The starting design was an 85-residue helical minibinder, modelled against a chemoreceptor zinc-binding domain-containing protein from Alphaproteobacteria.

Target sequence: MSTSFYVEEITAGIGAHGTWKMKLKTAITTASSDFKPSVVRCDDQCALGKWLHGSKIDAQTKLGMPYKVNKRVHAEFHECAARVLELALAGKAKDAQALLDGEFKERSEKVVRALNKWKGELLSSTKAA

Starting binder sequence: MSEEERERLEREMNILAGEAMEQMAKYYPDEKELEEKENRVMGKFKAPPSENPAKFALEVLKDRLSKEEYERFYRKYEELSRRLQ

This is the structural model for those sequences.
């Protein structure tokens, strides 16, 4: 499989991931959202999640630690995002904001770091081949 | 425009946003400084940044990128944005 496609998907994932902070802030401010917490909680409905769970990643890569770490960190991010959204829709703005500024921020940074680490390893391995 | 073409263009826009966010990390290595800059840009946006993450990232970078680099990113953004309309 071409690592350039993997690098592109990871880069797209970083970009798409950056939208969640603002989507959740909007939900907190308005106590409403076009997103359902049950759907947000699923780590296989977004573009990155569909790619991680899909068949375009070969079996050998899915046995590797970079893939396993990113899949776990991404799932944990979605769980936290859903909890922020639940609080926002329940009108618990202070609790939602605290979670957004605390655990969500930490998980968001971890997703970005894990994706960037994986991308860097893929770029390094193409020169070794 | 077909749904497949829209998905491809959206993927290209997400790649652009990801590249810009990597530059944000490069030019704002202090996370607190980056957060403060993001908050200042957010306060000046008329629409939620989540609707235009690539444009938001470019506004954060505007003071740190060279004019040539900024214009190259912005031209890509405008082309993709126009085609997605």
């Amino acid at each position: 499989m071409s690592t350039s496609f993997y690098v592109e998907e990871i880069t797209a994932g970083i970009g798409a991931h950056g939208t969640w902070k603002m989507k959740l802030k909007t939900a907190i401010t308005t106590a409403s959202s076009d997103f359902k917490p049950s759907v947000v909680r699923c780590d296989d409905q977004c573009a990155l999640g569909k790619w991680l769970h899909g068949s375009k990643i070969d079996a050998q890569t899915k046995l590797g630690m970079p893939y396993k770490v990113n899949k776990r960190v991404h799932a944990e991010f979605h769980e936290c995002a859903a909890r922020v959204l639940e609080l926002a829709l329940a009108g618990k703005a202070k609790d939602a904001q605290a979670l957004l500024d605390g655990e969500f921020k930490e998980r968001s940074e971890k997703v970005v770091r894990a994706l960037n680490k994986w991308k860097g390893e893929l770029l390094s391995s193409t020169k070794a081949a | 425009m077909s749904e497949e073409e829209r998905e491809r263009l959206e993927r290209e826009m997400n790649i652009l946003a990801g590249e810009a966010m990597e530059q944000m990390a490069k030019y704002y290595p202090d996370e607190k400084e980056l957060e403060e800059k993001e908050n200042r840009v957010m306060g000046k946006f008329k629409a939620p940044p989540s609707e235009n993450p690539a444009k938001f990232a470019l506004e954060v970078l505007k003071d740190r990128l060279s004019k040539e680099e900024y214009e190259r990113f912005y031209r890509k953004y405008e082309e993709l944005s126009r085609r997605l309309q």

The structures and binding effects described here, however plausible, were computed and not measured.

The binder's first helix laid N14, I15, A17 and M21 along the target helix spanning E8 to G18, while R11 formed salt bridges with target E8 and E9. From the second helix, E38 paired with target K21, and M42 rested on target M22 and K25. Loop residues P49 and S50 also met target M22, and P53, in the third helix, lay against target T19.

The first mutant carried A17G and P53R, and its predicted affinity held steady. Without its methyl group, binder residue 17 only grazed target G15, while the arginine lay against target G18 where proline had met T19. Neither substitution was kept.

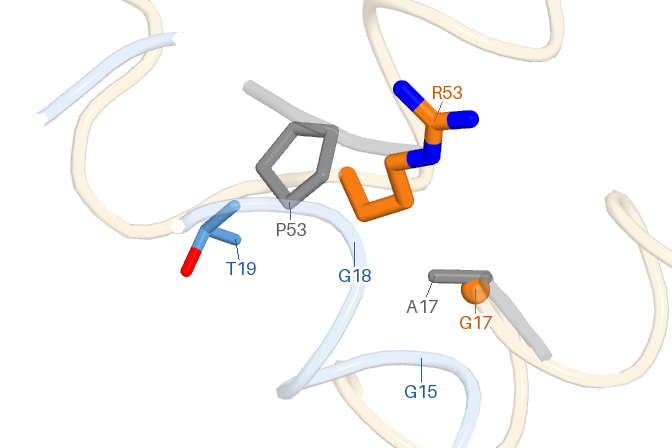
Binder substitutions A17G and P53R beside target G15, G18 and T19, with old side chains in gray, new ones in orange and target residues in blue. Throughout, dashed lines are the polar contacts of just the one model drawn; some don't hold up in repeat predictions, and the text doesn't count them.

With R11Y and P49F in place, the binder was expected to bind about as well as the starting design. Tyrosine lacks the charge that had paired with target E8 and E9, but the mutant could not be placed reliably, so its contacts offered no explanation.

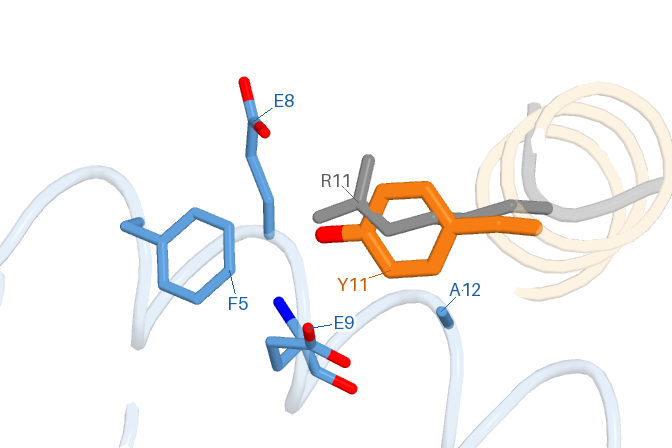
Binder substitution R11Y near target F5, E8, E9 and A12.

Given E19R, the binder was predicted to bind no differently. Both side chains only brushed target T11 from the first helix, which probably made their charge unimportant. The starting design remained the current lead.

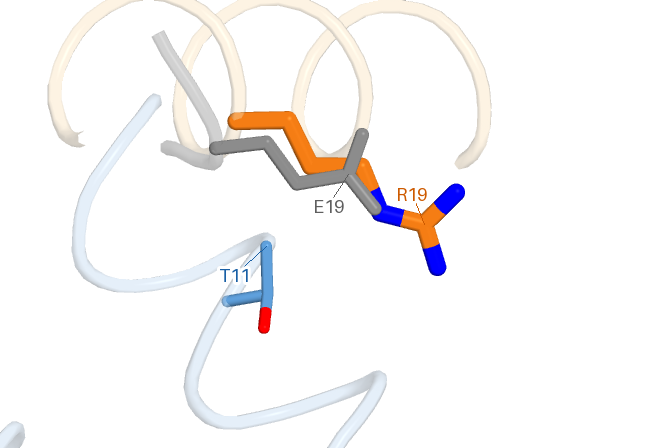
Binder substitution E19R beside target T11.

The combination of R11E and S50M seemed to hurt predicted binding. No dependable pose emerged. Glutamate would plausibly be repelled by target E8 and E9, the arginine's former partners, although a cost from the loop methionine could not be excluded.

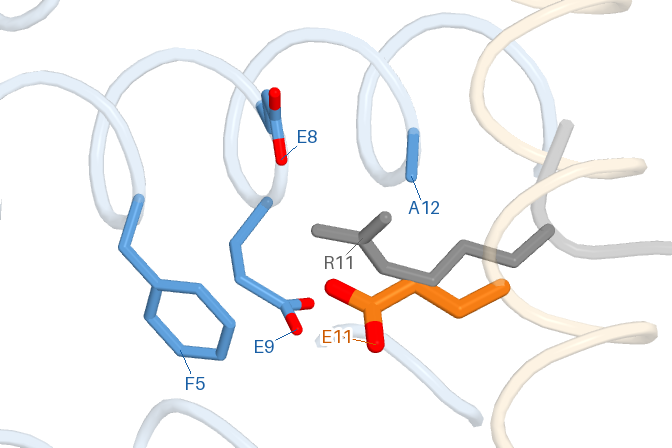
Binder substitution R11E near target F5, E8, E9 and A12.

When the binder carried N39Q and P49F, its computed affinity stayed level. The phenylalanine met target T26 in place of M22, the glutamine gave up a marginal contact with target K25, and binder S50 left target K23. Contacts had apparently been traded without net gain, and the pair was dropped.

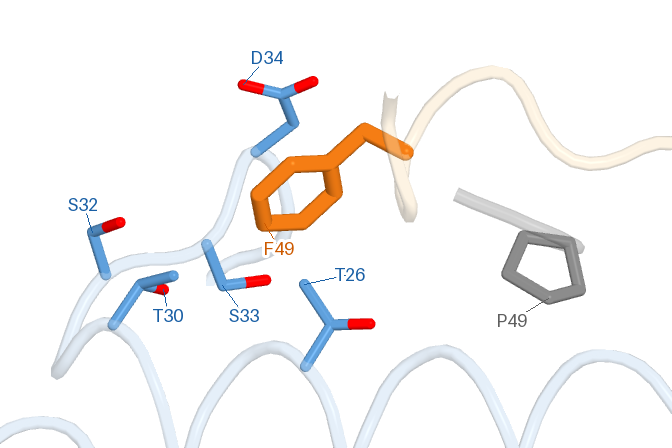
Binder substitution P49F near target T26, T30 and D34, with the old binder laid onto the new pose.

With R11K and S50Y in place, the binder was predicted to bind better. Lysine kept the salt bridge to target E9, though not to E8. In the loop, serine had touched target M22 and K23, and tyrosine extended this to T19 and F35. The ring's broader coverage was the likelier cause, although neither substitution was tested alone. This mutant became the current lead.

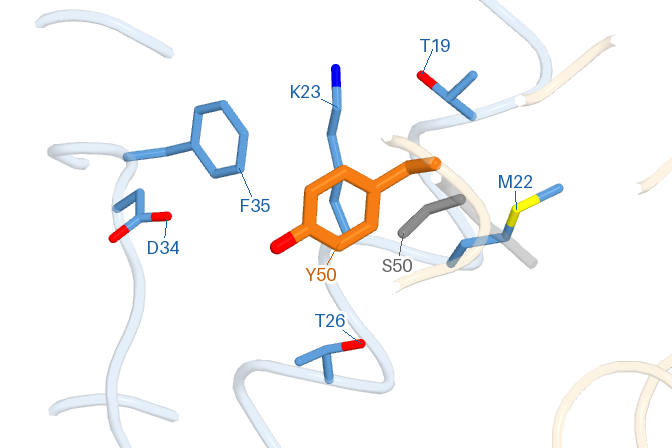
Binder substitution S50Y among target T19, M22, K23 and F35.

Once given G18A, the binder was expected to bind more tightly. Glycine had scarcely reached target T11, I14 and G15, whereas the new methyl group settled against T11 and I14. Alanine probably filled a small gap and may also have steadied the first helix. Although binder E22 lost its salt bridge to target K119, the substitution was carried forward.

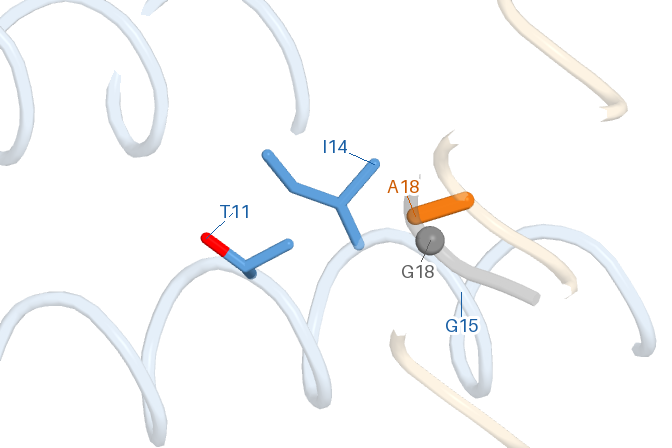
Binder substitution G18A facing target T11, I14 and G15.

Together, I15F and E38Q appeared to damage predicted binding severely. Isoleucine had fitted against target T11 and A12, and glutamate had paired with target K21. With no trustworthy pose, either the added bulk or the lost charge could have been responsible.

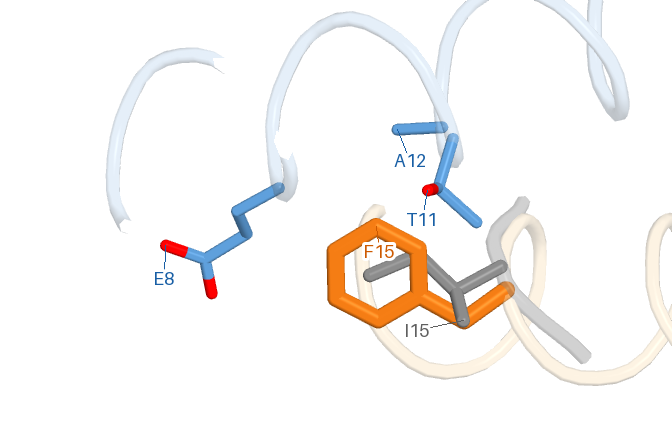
Binder substitution I15F, from the double mutant, near target E8, T11 and A12.

When the current lead carried I15F alone, its predicted affinity again fell steeply, so this substitution needed no help from E38Q to do harm. The pose remained uncertain, but a rigid ring probably could not fit where the first helix ran close to target T11 and A12.

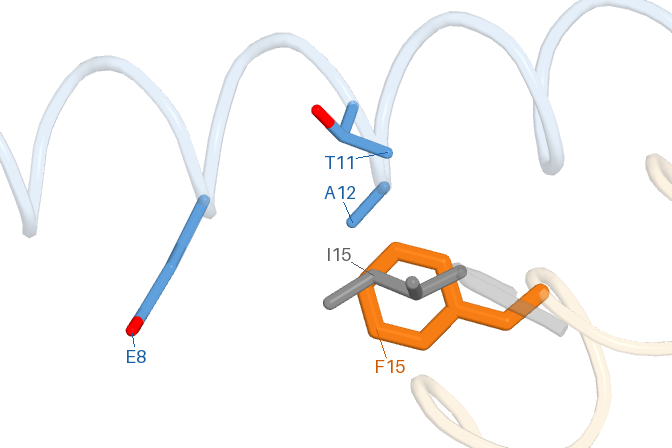
Binder substitution I15F near target E8, T11 and A12.

With E31D in place, modelled binding was essentially unchanged. The shorter acid on the second helix preserved the salt bridge to target K105 and no longer sat close to target E109. That repulsion had presumably cost little, and E31 was retained.

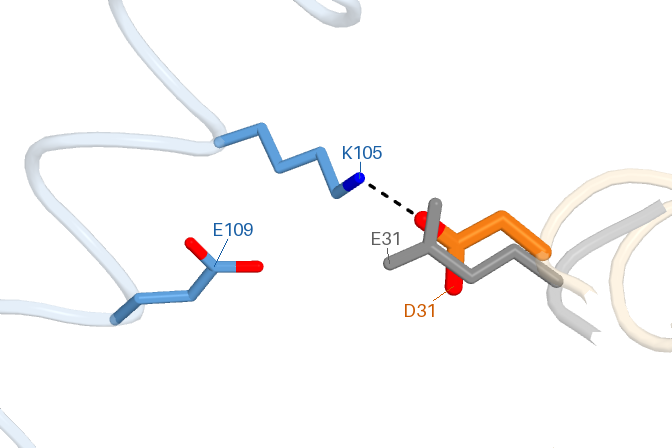
Binder substitution E31D beside target K105 and E109.

Given E38Y, the binder was predicted to bind less well. Tyrosine lay against target M22 and K25 but gave up the salt bridge to target K21. Binder E35 took over that lysine, yet the new contacts apparently did not make up for the original pairing.

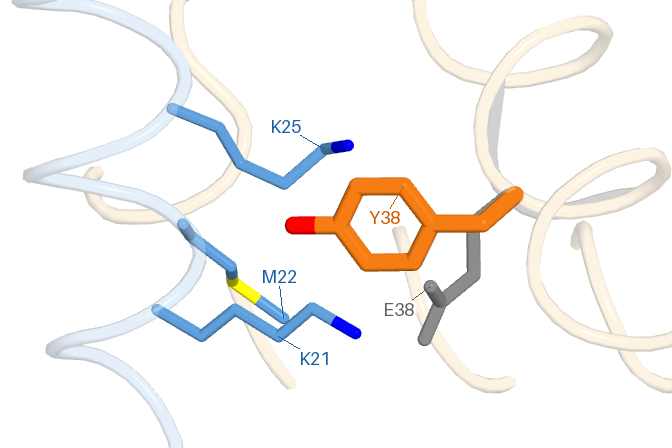
Binder substitution E38Y near target K21, M22 and K25.

The A17L substitution seemed to help predicted binding greatly. In the current lead, alanine only skimmed target G15, whereas leucine rested on it. Glycine leaves a hollow on a helix surface, and leucine was probably long enough to fill it and bury nonpolar area. The mutant became the current lead.

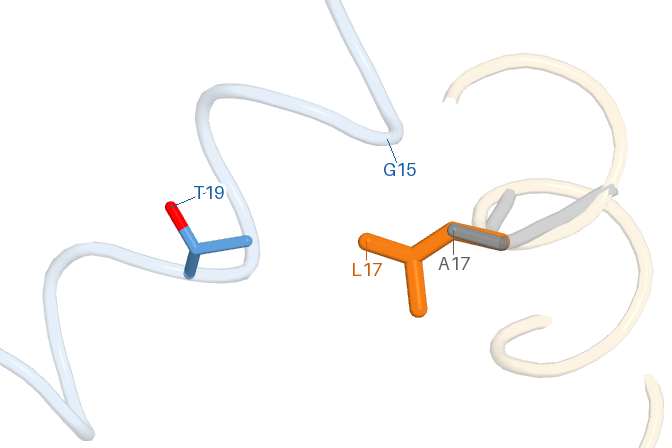
Binder substitution A17L beside target G15 and T19.

When the binder carried A18Q and E31Y, its computed affinity dropped sharply, and no reliable pose was found. Glutamine may have overfilled alanine's space against target T11 and I14, while tyrosine could not keep the salt bridge to target K105. Their effects could not be separated.

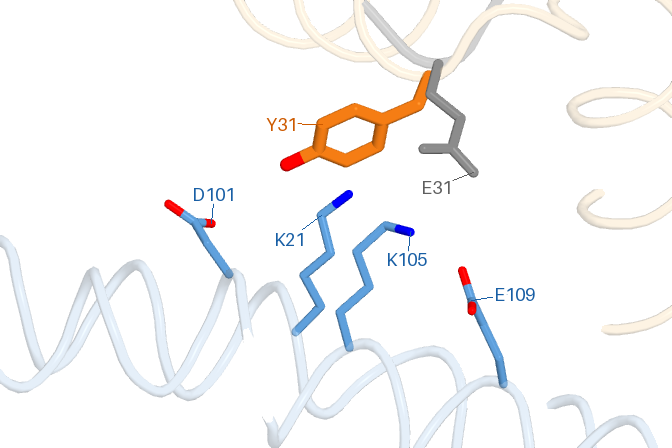
Binder substitution E31Y near target K21, D101, K105 and E109, with the mutant laid onto the earlier design's pose.

With K11R and N14E in place, the binder was expected to bind far more weakly. The contacts changed little: residue 11 still paired with target E9, and residue 14 still lay on target A12 and A16. One possible cause was the cost of burying a charged glutamate against those alanines.

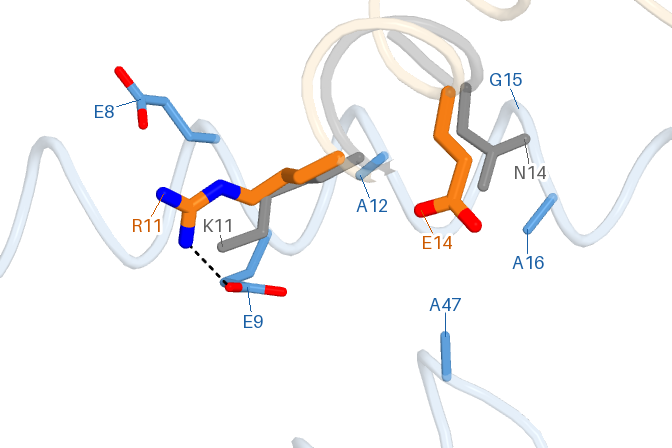
Binder substitutions K11R and N14E near target E8, E9, A12 and A16.

Given I15Y, the binder was predicted to bind much worse. Tyrosine retained the contacts with target T11 and A12, and also touched target E8 and hydrogen-bonded to its backbone. These additions did not explain the loss, but the parallel with phenylalanine suggested that an aromatic ring disturbed the fit between the helices.

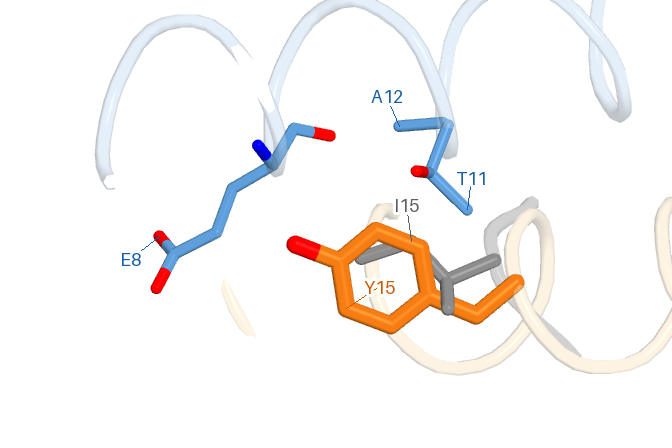
Binder substitution I15Y near target E8, T11 and A12.

The pairing of A18T and A20L appeared to improve predicted binding. Threonine kept alanine's contacts with target T11 and I14 and added hydrogen bonds to the target backbone at T11 and G15. Binder residue 20 made no consistent target contact before or after, so threonine was the likelier contributor, though leucine might have helped indirectly. Both entered the current lead.

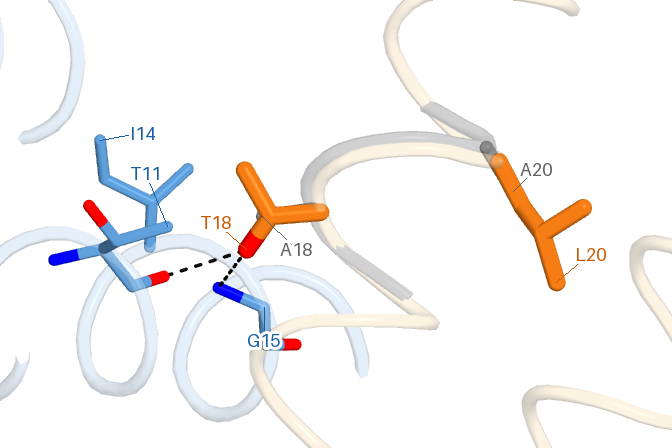
Binder substitutions A18T and A20L, with target T11, I14 and G15.

When the binder carried K11R alone, its predicted affinity was about the same, and lysine stayed. Arginine maintained the salt bridge to target E9 while approaching the like charge of target K56. Although the background had changed, this pointed to N14E as the harmful member of the earlier pair.

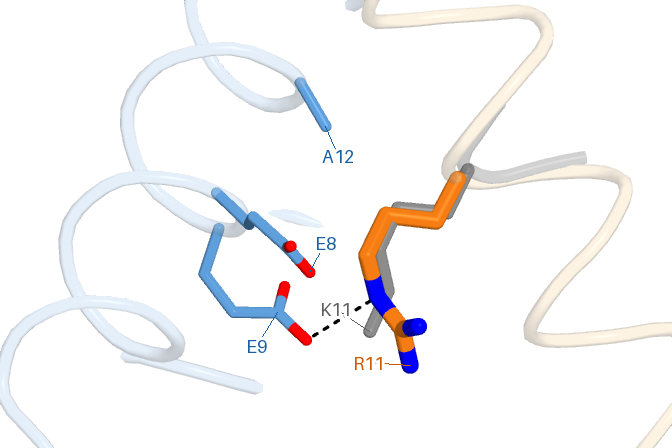
Binder substitution K11R near target E8, E9 and A12.

With T18I in place, modelled binding was far weaker. Isoleucine touched target T11, I14 and G15 but lacked the hydroxyl that had bonded to the backbone. Binder I15 also lost target A12, and binder L17 lost target G15, suggesting that the larger side chain wedged the helices apart.

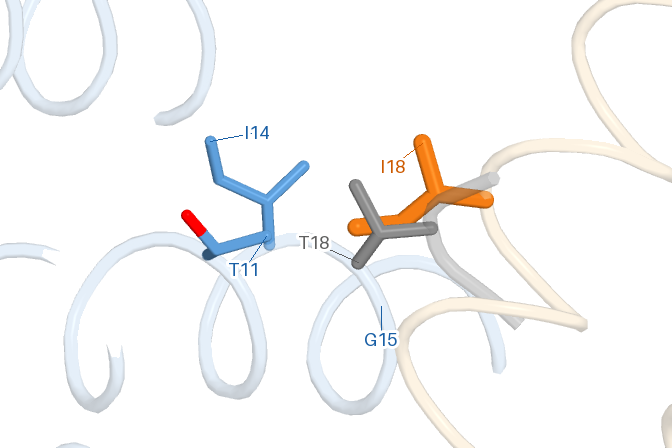
Binder substitution T18I facing target T11, I14 and G15.

The best design overall was therefore the mutant that gained A18T and A20L. It differed from the start by R11K, A17L, G18T, A20L and S50Y, and was predicted to bind far better, with a confidently modelled interface.

Final binder sequence: MSEEERERLEKEMNILLTELMEQMAKYYPDEKELEEKENRVMGKFKAPPYENPAKFALEVLKDRLSKEEYERFYRKYEELSRRLQ

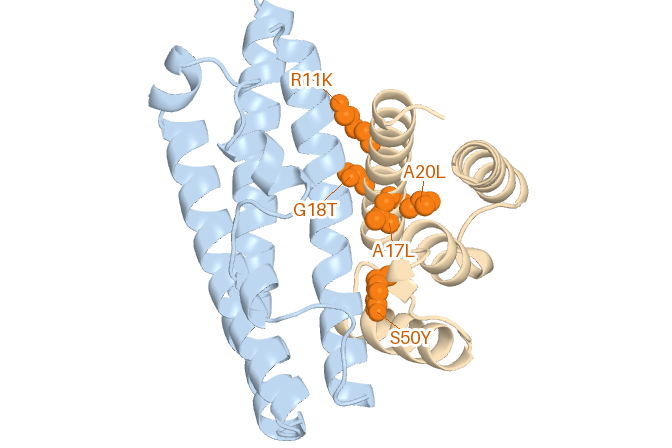
The final complex, with the target in pale blue, the binder in pale orange and side chains that differ from the start as orange spheres.

Taken together, the predictions favored a binder whose first helix closely matched the target surface from T11 to A16. That meant leucine at position 17 over target G15, isoleucine at 15 against target T11 and A12, neutral asparagine at 14, and a small side chain at 18, probably best a threonine able to bond to the target backbone. Around this core, they favored lysine or arginine at 11 for target E9, glutamate at 38 for target K21 and, on the evidence of a paired substitution, tyrosine at 50 across target M22, K23 and F35. Either acid served at 31, opposite target K105. The predictions disfavored aromatic rings at 15, isoleucine at 18 and tyrosine at 38, and, less certainly, glutamine at 18 and glutamate at 11 or 14. Added bulk seemed useful only where the target left room for it.